Minibinder against a Helicobacter HotDog ACOT-type domain protein: substitutions round by round

The target is the HotDog ACOT-type domain-containing protein from Helicobacter, possibly one domain of a longer chain.

Target sequence: MPHIQASQLNNFDCTLDTADPTKLMMSYLVVPTMANFSNVMHGGELLNLLDKVAYVCSARYCGKGTVTLSVDGVTFKYPIPVGNLVTFLASINYVGNTSCEVGIKVLSEDFKTHVVTHTNSCYFTMVAVENGKPTPMPKYEPKTDIEIRRYEGALKRKEMRMHGYLKSGKAKL

Starting binder: EINLDDMDLEELMLSAKLLMDDSEEGKKFKKKLEKFQKNGNNEKEIEEFYKAAIAFLKAMMAKQ

Predicted structure:
Amino acid sequence: MPHIQASQLNNFDCTLDTADPTKLMMSYLVVPTMANFSNVMHGGELLNLLDKVAYVCSARYCGKGTVTLSVDGVTFKYPIPVGNLVTFLASINYVGNTSCEVGIKVLSEDFKTHVVTHTNSCYFTMVAVENGKPTPMPKYEPKTDIEIRRYEGALKRKEMRMHGYLKSGKAKL
Amino acid sequence: EINLDDMDLEELMLSAKLLMDDSEEGKKFKKKLEKFQKNGNNEKEIEEFYKAAIAFLKAMMAKQ
């Protein structure tokens, strides 16, 4: 978590350079009310948290409400047991005109063994909205090697989604 | 304000779907979207859909 000066806590001044508006980390203790019959986080709760993280990441970036229009890459292969710490590492990967992709890496930590498992990476396409209508997002330019890789991955995922929308299967969009 | 001419095709399609309704404009666009999803594998069909999506979004953005 970036440090926030006291004056910025009162009005949440976003001029502090230690706060990166393109990144978000959120962590939760997995409690029994989140679990299924096998004492692991059930898929519906995971999806609910993922959607909230994607919302917060995109809305914080653009200063406006956002809506989820598609989700890629959610799997339930790796259990997230009750008692583990689940951490969502979110980033803005790509920004179009009114939309963005939020990438979310999900980590599960067992306190007794200190083992951290990367359980899933998924990608949310979010659209900024005002009065129910799409509205522009701030321009985004990737700078680091990791950000460039994420940006390029997002462009490939956009192309793959367009293939999924098209029944012919050969469109280059 | 939004510059619709700078939006990519997926963004136009998703924004158009967000604003799609039961109006005559919405019904007309739905048919064009279905045609594009069926046949949109060449530059001509892609360009025609791009223009149709822009026209539809302009109409829907103008509604208040």
């Amino acid at each position: 978590m970036p440090h926030i000066q006291a004056s910025q806590l009162n009005n949440f001044d976003c001029t502090l350079d230690t706060a990166d508006p393109t990144k978000l980390m959120m962590s939760y203790l997995v409690v029994p009310t989140m679990a299924n019959f096998s004492n692991v986080m059930h898929g519906g709760e995971l999806l609910n948290l993922l959607d909230k993280v994607a919302y917060v990441c995109s809305a914080r970036y653009c200063g406006k409400g956002t809506v989820t229009l598609s989700v890629d890459g959610v799997t339930f292969k790796y259990p997230i047991p009750v008692g583990n710490l689940v951490t969502f590492l979110a980033s803005i990967n790509y920004v179009g005109n009114t939309s963005c992709e939020v990438g979310i890496k999900v980590l599960s930590e067992d306190f007794k063994t200190h083992v951290v498992t990367h359980t899933n990476s998924c990608y949310f396409t979010m659209v900024a909205v005002e009065n129910g209508k799409p509205t522009p997002m701030p321009k985004y330019e990737p700078k680091t090697d990791i950000e460039i890789r994420r940006y390029e991955g997002a462009l490939k995922r956009k192309e793959m989604r367009m293939h999924g929308y098209l029944k012919s299967g050969k469109a280059k969009l | 304000e939004i510059n619709l001419d700078d939006m990519d095709l997926e963004e136009l399609m998703l924004s158009a779907k967000l604003l799609m309704d039961d109006s005559e404009e919405g019904k007309k666009f739905k048919k064009k979207l279905e045609k594009f999803q069926k046949n949109g594998n060449n530059e001509k069909e892609i360009e025609e859909f791009y223009k149709a999506a822009i026209a539809f979004l302009k109409a829907m953005m103008a509604k208040q």

Every structure and every binding effect described here is computed; none of these binders has been made or tested in a laboratory.

The first round combines Glu11 to Asp with Met60 to Phe. The binder's Glu11, in its first helix, packs on the target's Gly96, Asn97 and Ser99 and hydrogen-bonds along that loop, reaching Thr98 too. Met60, in the third helix, only grazes the target's Lys133. Together the substitutions are predicted to destabilize the complex, and the starting design remains the running best. The model settles on no reliable placement for the variant, so new contacts cannot be read. Asp keeps the negative charge but is shorter, which may leave it short of the loop; Phe60 could also contribute.

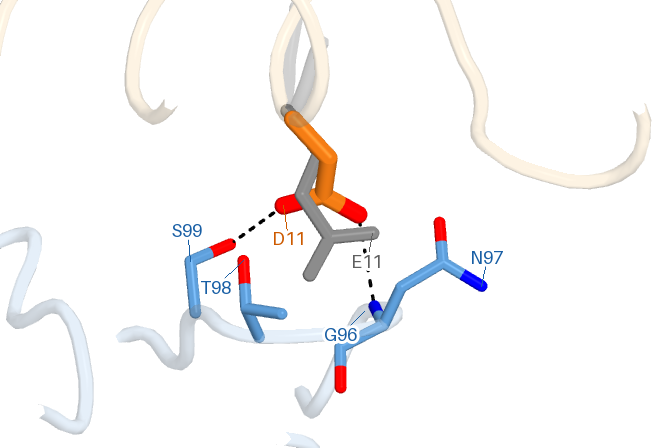
Glu11 to Asp in the binder, with the old side chain gray, the new one orange and the target's Gly96, Asn97, Thr98 and Ser99 blue. Dashes in these pictures mark polar contacts in a single prediction; only those that persist from model to model count as bonds in the text.

Next, Asp6 becomes Thr and Glu11 becomes Leu. Asp6 lies in the loop before the first helix and brushes the target's Asn97, while Glu11 holds the polar contacts just described. Predicted binding is greatly reduced, and the running best stands. Again no dependable pose emerges. A likely factor is that Leu11 cannot form side-chain hydrogen bonds to the 96–99 loop, though the change at position 6 is not separated from it.

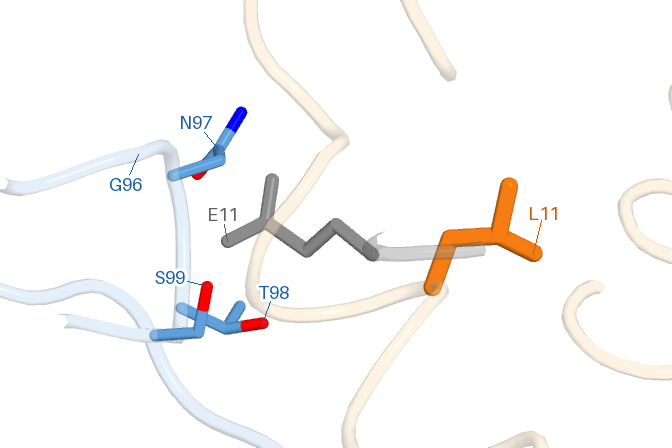
Glu11 to Leu, laid onto the earlier design's pose, beside the target's Gly96, Asn97, Thr98 and Ser99.

The third round pairs Leu9 to Ala with Met61 to Lys. Leu9, on the first helix, packs on the target's Met162. Met61, near the end of the third helix, packs on the target's Lys133 and also gives it a backbone hydrogen bond. The pair is predicted to destabilize the complex severely, so neither substitution is kept. The variant's contacts are unresolved. Ala9 offers less greasy surface, and Lys61 puts a positive charge near another one; either could matter.

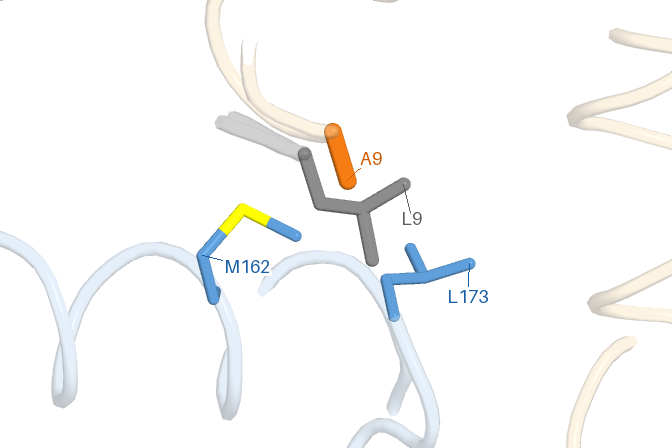
Leu9 to Ala in the binder's first helix, with the target's Met162 and Leu173.

Glu10 to Ile and Lys63 to Arg come next. Glu10, on the first helix, forms salt bridges with the target's Lys158 and Arg161 and packs on Lys158 and Met162. Lys63, in the tail, makes a backbone hydrogen bond to Lys133. The outcome is a large predicted loss of binding, and the running best is unchanged. No trustworthy interface is modelled. Ile cannot pair with the two positive charges, a plausible cause, although Arg63 changes at the same time.

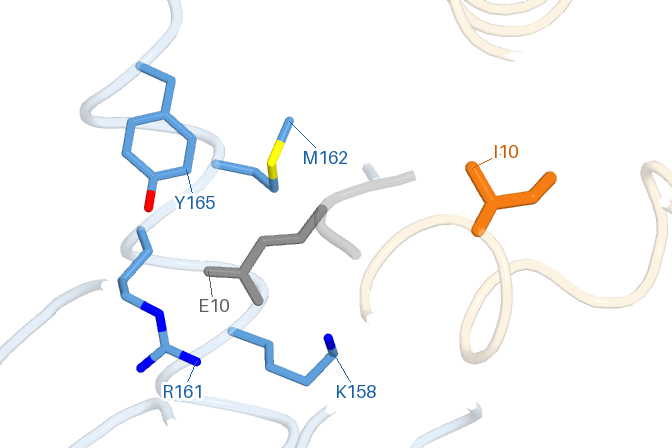
Glu10 to Ile, laid onto the earlier design's pose, near the target's Lys158, Arg161, Met162 and Tyr165.

Ser15 to Asn and Leu33 to Phe form the following round. Ser15 sits on the first helix against the target's Pro134; Leu33, on the second helix, has no lasting contact with the target. This double substitution is predicted to stabilize the complex strongly, and it becomes the running best. Asn15 keeps Pro134 and adds a hydrogen bond to Thr98, while Phe33 lightly touches Tyr165. Asn's longer polar side chain probably helps it reach Thr98, but the gain cannot be divided between the two positions.

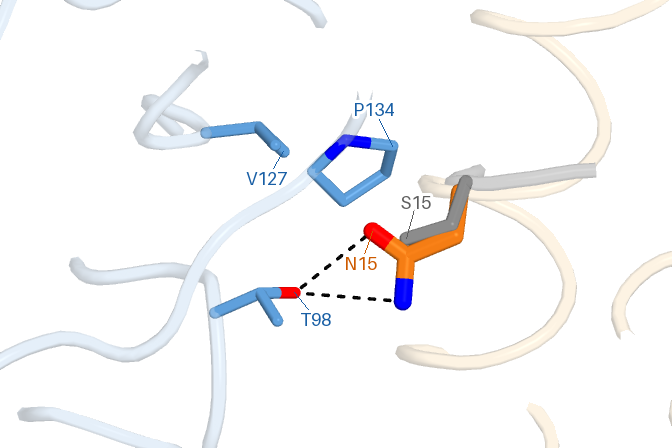
Ser15 to Asn, with the target's Thr98, Val127 and Pro134.

On that new background, Ile2 to Glu is tried with Gln37 to Met. Ile2, in the leading loop, packs on the target's Thr98, Pro134, Thr135 and Pro136. Gln37, on the second helix, uses its side chain to hydrogen-bond the backbone of Tyr165. Predicted binding falls sharply, and the running best is retained. Glu2 has no stable contact, whereas Met37 packs on Tyr165. A charged group is a poor replacement for a greasy one beside the two prolines, which may explain much of the loss; the exchange at position 37 could add to it.

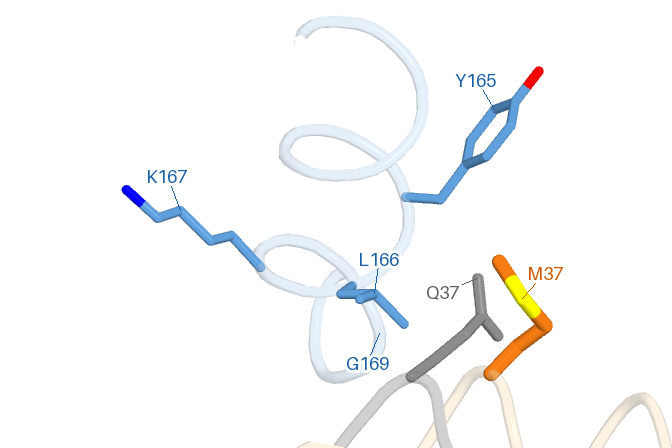
Gln37 to Met on the second helix, with the target's Tyr165, Leu166, Lys167 and Gly169.

Now Ile2 changes to Leu and Leu18 to Val. Ile2 has the same four neighbors as before, and Leu18, on the first helix, packs on the target's Val129 and Pro134. Predicted binding is improved, so both substitutions are carried forward in a new running best. Leu2 touches the same four residues as Ile2. Val18 keeps Pro134 but exchanges Val129 for Leu69 and Val127. The smaller Val may fit more closely among these greasy residues, though the two effects are not isolated.

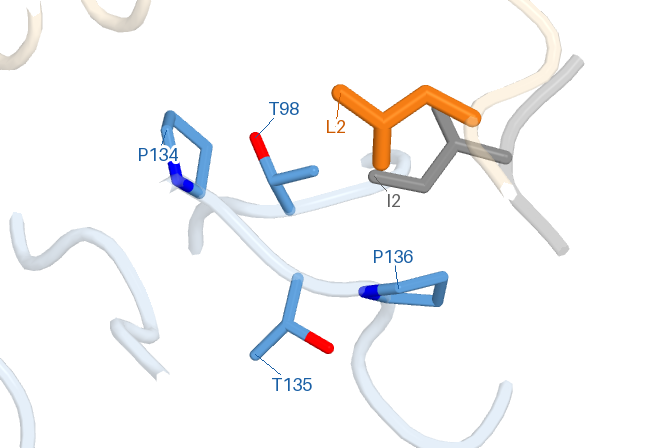
Ile2 to Leu in the binder's leading loop, with the target's Thr98, Pro134, Thr135 and Pro136.

Lys17 to Met and Ala53 to Ser follow. Lys17, on the first helix, packs on the target's Leu69 and Tyr165 and hydrogen-bonds to Tyr165. Ala53, on the third helix, has no steady contact. The combination is predicted to destabilize the complex, and the running best holds. Met17 still packs on both target residues but has lost the hydrogen bond, as an uncharged, nonpolar tip would suggest. Nearby, Met13, Phe29 and Lys30 also lose their packing on the target's Leu173. Ser53 remains without contacts.

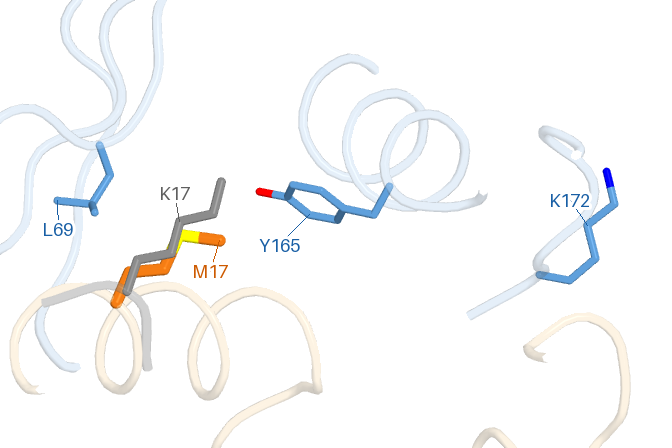
Lys17 to Met, with the target's Leu69, Tyr165 and Lys172.

Another round takes Leu2 to Phe and Glu10 to Met. Leu2 rests on Thr98, Pro134, Thr135 and Pro136, and Glu10 holds its salt bridges to Lys158 and Arg161. Predicted binding is reduced; neither change is adopted. Phe2 keeps only Thr98 and Pro136. Met10 packs on Lys158, Arg161, Met162 and Tyr165, touching more residues than Glu10 did. Packing alone apparently does not replace the lost charge pairing, although the weaker fit at position 2 may share the blame.

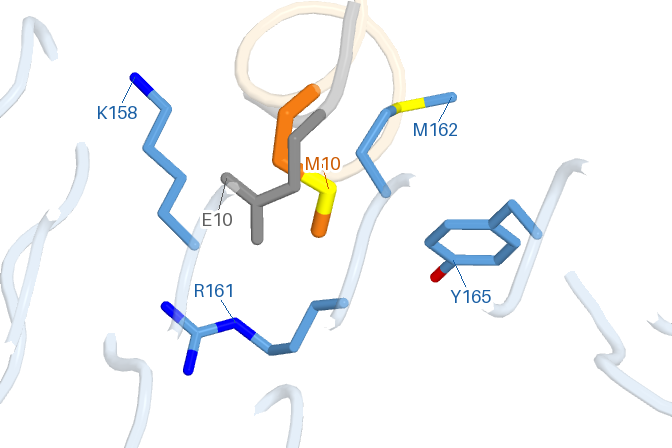
Glu10 to Met, with the target's Lys158, Arg161, Met162 and Tyr165.

Glu10 to Tyr is then combined with Lys17 to Met. Glu10 carries the salt bridges, and Lys17 contributes packing on Leu69 and Tyr165 plus a hydrogen bond to the latter. This pair is also predicted to destabilize the complex, leaving the running best in place. Tyr10 packs on Lys158 and Met162 and hydrogen-bonds to Arg161, while Met17 packs only on Tyr165. Tyr can supply polarity but not Glu's negative charge, so it is probably an incomplete substitute; the change at position 17 confounds the comparison.

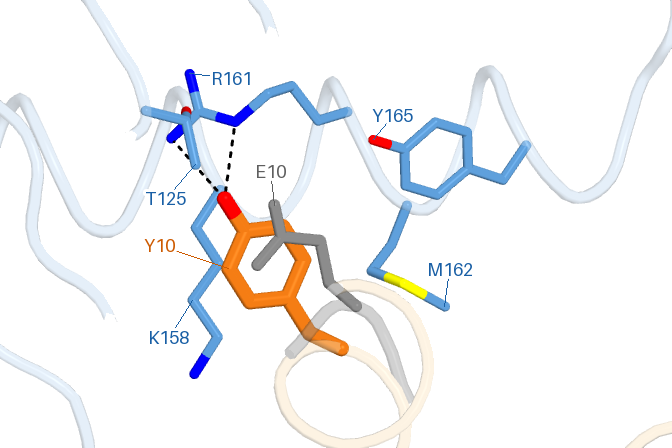
Glu10 to Tyr, with the target's Thr125, Lys158, Arg161, Met162 and Tyr165.

Two first-helix positions change next: Leu9 to Phe and Leu14 to Pro. Leu9 now only skims the target's Met162 and Leu166, whereas Leu14 packs on Leu69 and Thr125. Predicted binding drops drastically, and the running best survives. The model finds no consistent pose. Pro is known to disrupt helices, a likely reason for the collapse, but the effect of the bulkier Phe9 is not known separately.

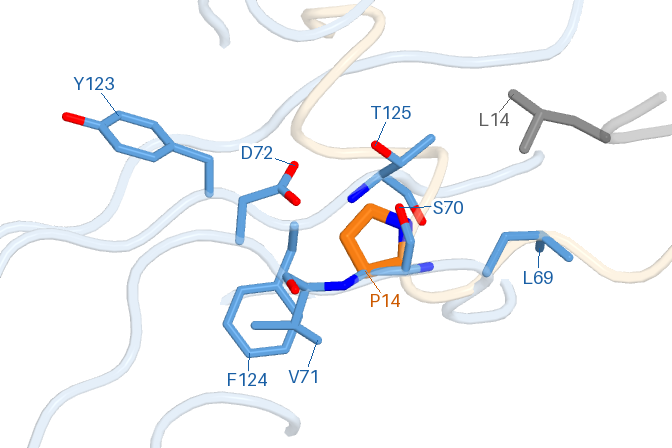
Leu14 to Pro, laid onto the earlier design's pose, with the target's Leu69, Ser70, Val71, Asp72, Tyr123, Phe124 and Thr125.

Lys44 to Glu and Glu45 to Thr alter the start of the third helix, where neither old side chain has a steady target contact. Predicted binding is essentially unchanged, and the running best is kept. Glu44 and Thr45 also stay clear of the target. Some contacts elsewhere shift, including a switch of Gln37's hydrogen bond to the backbone of Tyr165, without a clear net effect. The distance from the interface probably accounts for the tolerance.

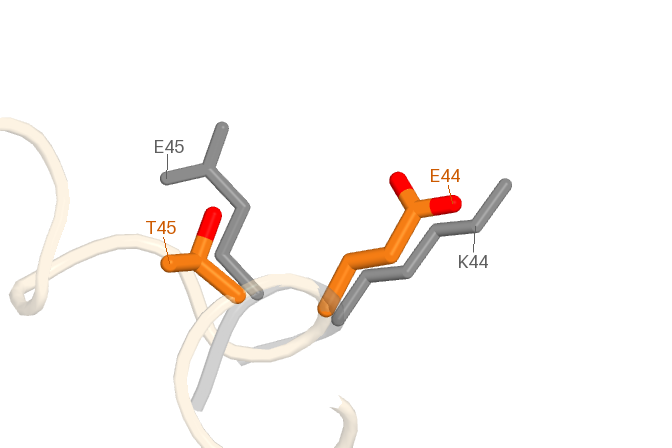
Lys44 to Glu and Glu45 to Thr, with no target residue close enough to be drawn.

The next pair is Gln37 to Val and Asn41 to Ile. In the running best, Gln37's side chain hydrogen-bonds the backbone of the target's Ala171. Asn41, in the loop after the second helix, does likewise with Leu166 and also packs on it. The substitutions are predicted to destabilize the complex and are dropped. Val37 packs on Tyr165, and Ile41 forms only backbone-to-backbone hydrogen bonds, with Tyr165 and Lys167. Both replacements lack polar side chains, so losing those two side-chain hydrogen bonds is a reasonable explanation.

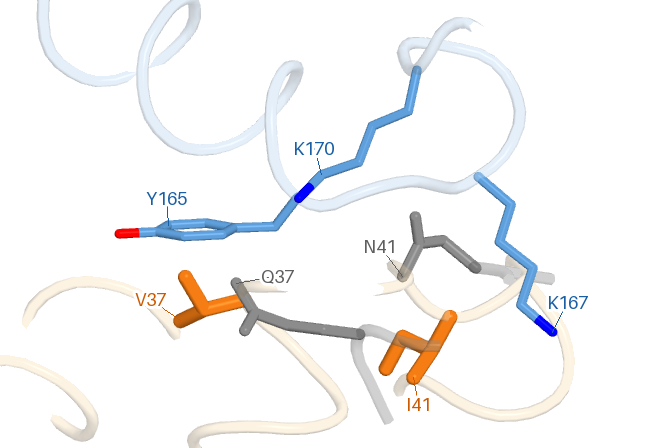
Gln37 to Val and Asn41 to Ile, the old binder laid onto the new pose, with the target's Tyr165, Lys167 and Lys170.

Glu11 to Asp returns, this time on the running best and beside Lys30 to Gln. Glu11 packs on Gly96, Asn97 and Ser99 and hydrogen-bonds along the loop; Lys30, on the second helix, packs on Leu173. Predicted binding is reduced, and the running best stays. Asp11 forms a salt bridge with Lys158 instead of holding the loop, and Gln30 has no steady contact. Asp's shorter reach again seems a sensible reason, with the loss at position 30 a possible contributor.

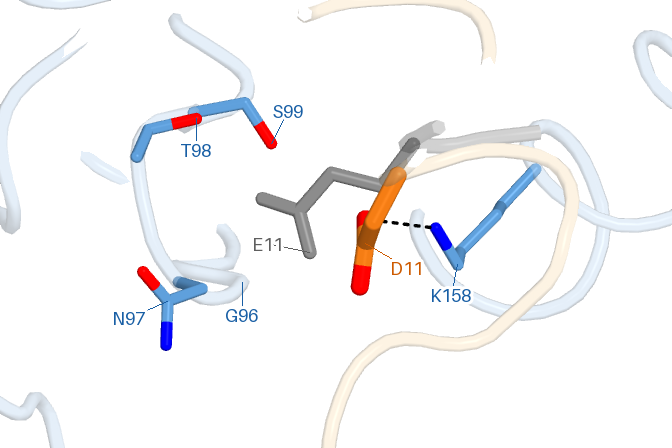
Glu11 to Asp, with the target's Gly96, Asn97, Thr98, Ser99 and Lys158.

Glu10 to Ile is also revisited, now with Phe33 to Met. Glu10 still bridges to Lys158 and Arg161, and Phe33 packs on the target's Tyr165, Ala171, Lys172 and Leu173. The complex is predicted to be strongly destabilized, so the running best does not move. No reliable contacts can be assigned. Ile10 removes the negative charge once more, while Met33 replaces an aromatic ring with a flexible chain; their shares cannot be told apart.

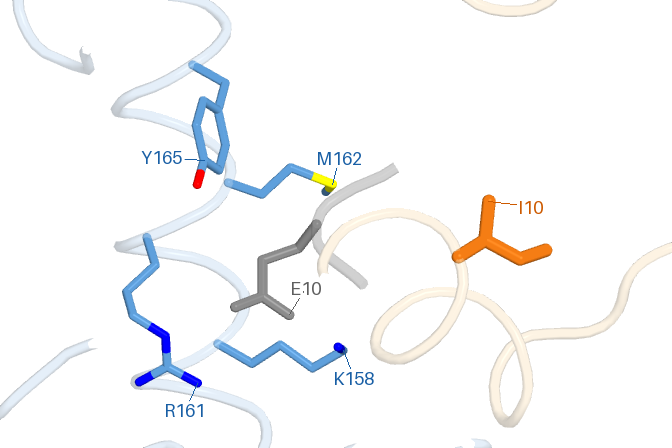
Glu10 to Ile, laid onto the earlier design's pose, with the target's Lys158, Arg161, Met162 and Tyr165.

Met7 to Asn and Glu10 to Leu make up another round. Met7, in the leading loop, packs on the target's Asn97, and Glu10 has its familiar pair of salt bridges. A large predicted loss of binding follows, and both substitutions are discarded. The variant's pose is too uncertain to describe. Leu10, like Ile10, cannot balance the positive charges, which may be the main problem, but Asn7 also gives up greasy surface.

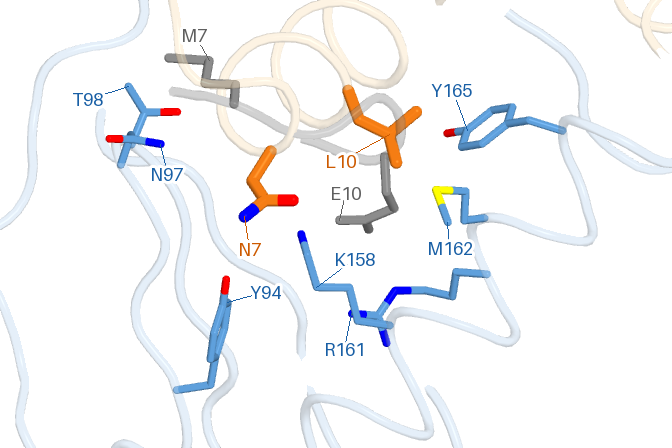
Met7 to Asn and Glu10 to Leu, laid onto the earlier design's pose, with the target's Tyr94, Asn97, Thr98, Lys158, Arg161, Met162 and Tyr165.

Met20 to Gly is joined to Met61 to Ala. Met20, in the loop after the first helix, barely reaches the target's Leu173. Met61 packs on Lys133 and hydrogen-bonds to it through its backbone. The result is a severe predicted destabilization, and the running best persists. Neither Gly20 nor Ala61 has a steady contact. Ala is probably too small to cover Lys133, though Gly20 may loosen the nearby loop as well.

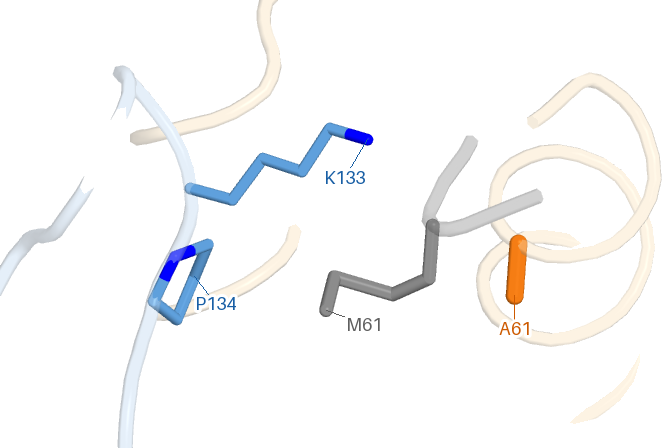
Met61 to Ala near the end of the third helix, with the target's Lys133 and Pro134.

Glu1 to Tyr accompanies Met61 to Arg. Glu1, at the front of the chain, just touches the target's Pro136, and Met61 has the Lys133 contacts already described. Predicted binding is again much reduced, and neither substitution is taken up. Tyr1 touches Pro136 as lightly as Glu1 did, but Arg61 merely skirts Lys133 and loses the backbone hydrogen bond. Repulsion between two positive charges is a likely reason, without ruling out an effect from Tyr1.

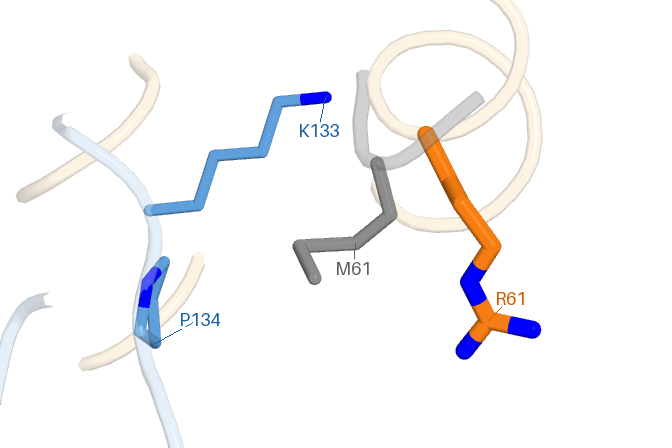
Met61 to Arg, with the target's Lys133 and Pro134.

The overall best is therefore the design carrying Ile2 to Leu, Ser15 to Asn, Leu18 to Val and Leu33 to Phe, predicted to bind far more strongly than the start.

Best design: ELNLDDMDLEELMLNAKVLMDDSEEGKKFKKKFEKFQKNGNNEKEIEEFYKAAIAFLKAMMAKQ

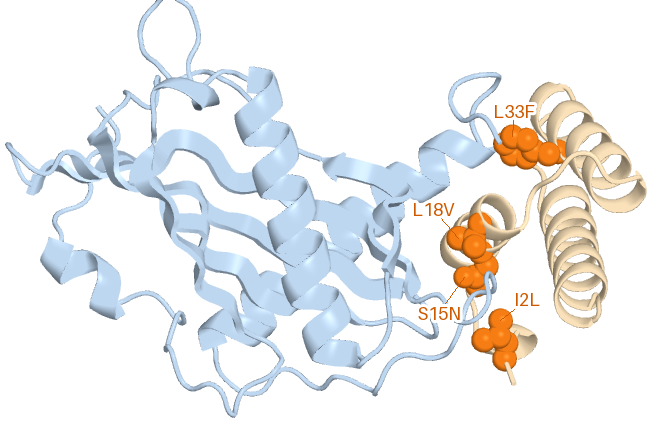
The whole final complex, target pale blue and binder pale orange, with the side chains that differ from the start as orange spheres.

What the predictions favor on this target is a first helix that combines charge, polarity and compact greasy packing. Position 10 needs a negative charge facing Lys158 and Arg161: Ile, Leu, Met and Tyr all fare worse there, though always alongside another change. Position 11 favors Glu, long enough to hold the 96–99 loop; Asp twice and Leu once accompany losses. Asn15 and Val18 belong to the improved designs, and Lys17 seems better kept than turned into Met. Leu14 suits its greasy spot, and Pro is best avoided within this helix. In the leading loop, position 2 wants an aliphatic side chain against Thr98 and the prolines, with Leu the choice carried forward, Glu a poor prospect and Phe doubtful. On the second helix, an aromatic residue at 33 and a polar one at 37 look useful, as does Asn41 just beyond it. Near the end of the third helix, Met61 appears valuable over Lys133, where Lys, Arg and Ala all accompany large losses. Positions 44 and 45, away from the target, tolerate change. Because every round alters two residues, these remain preferences drawn from combinations, not proven single-residue effects.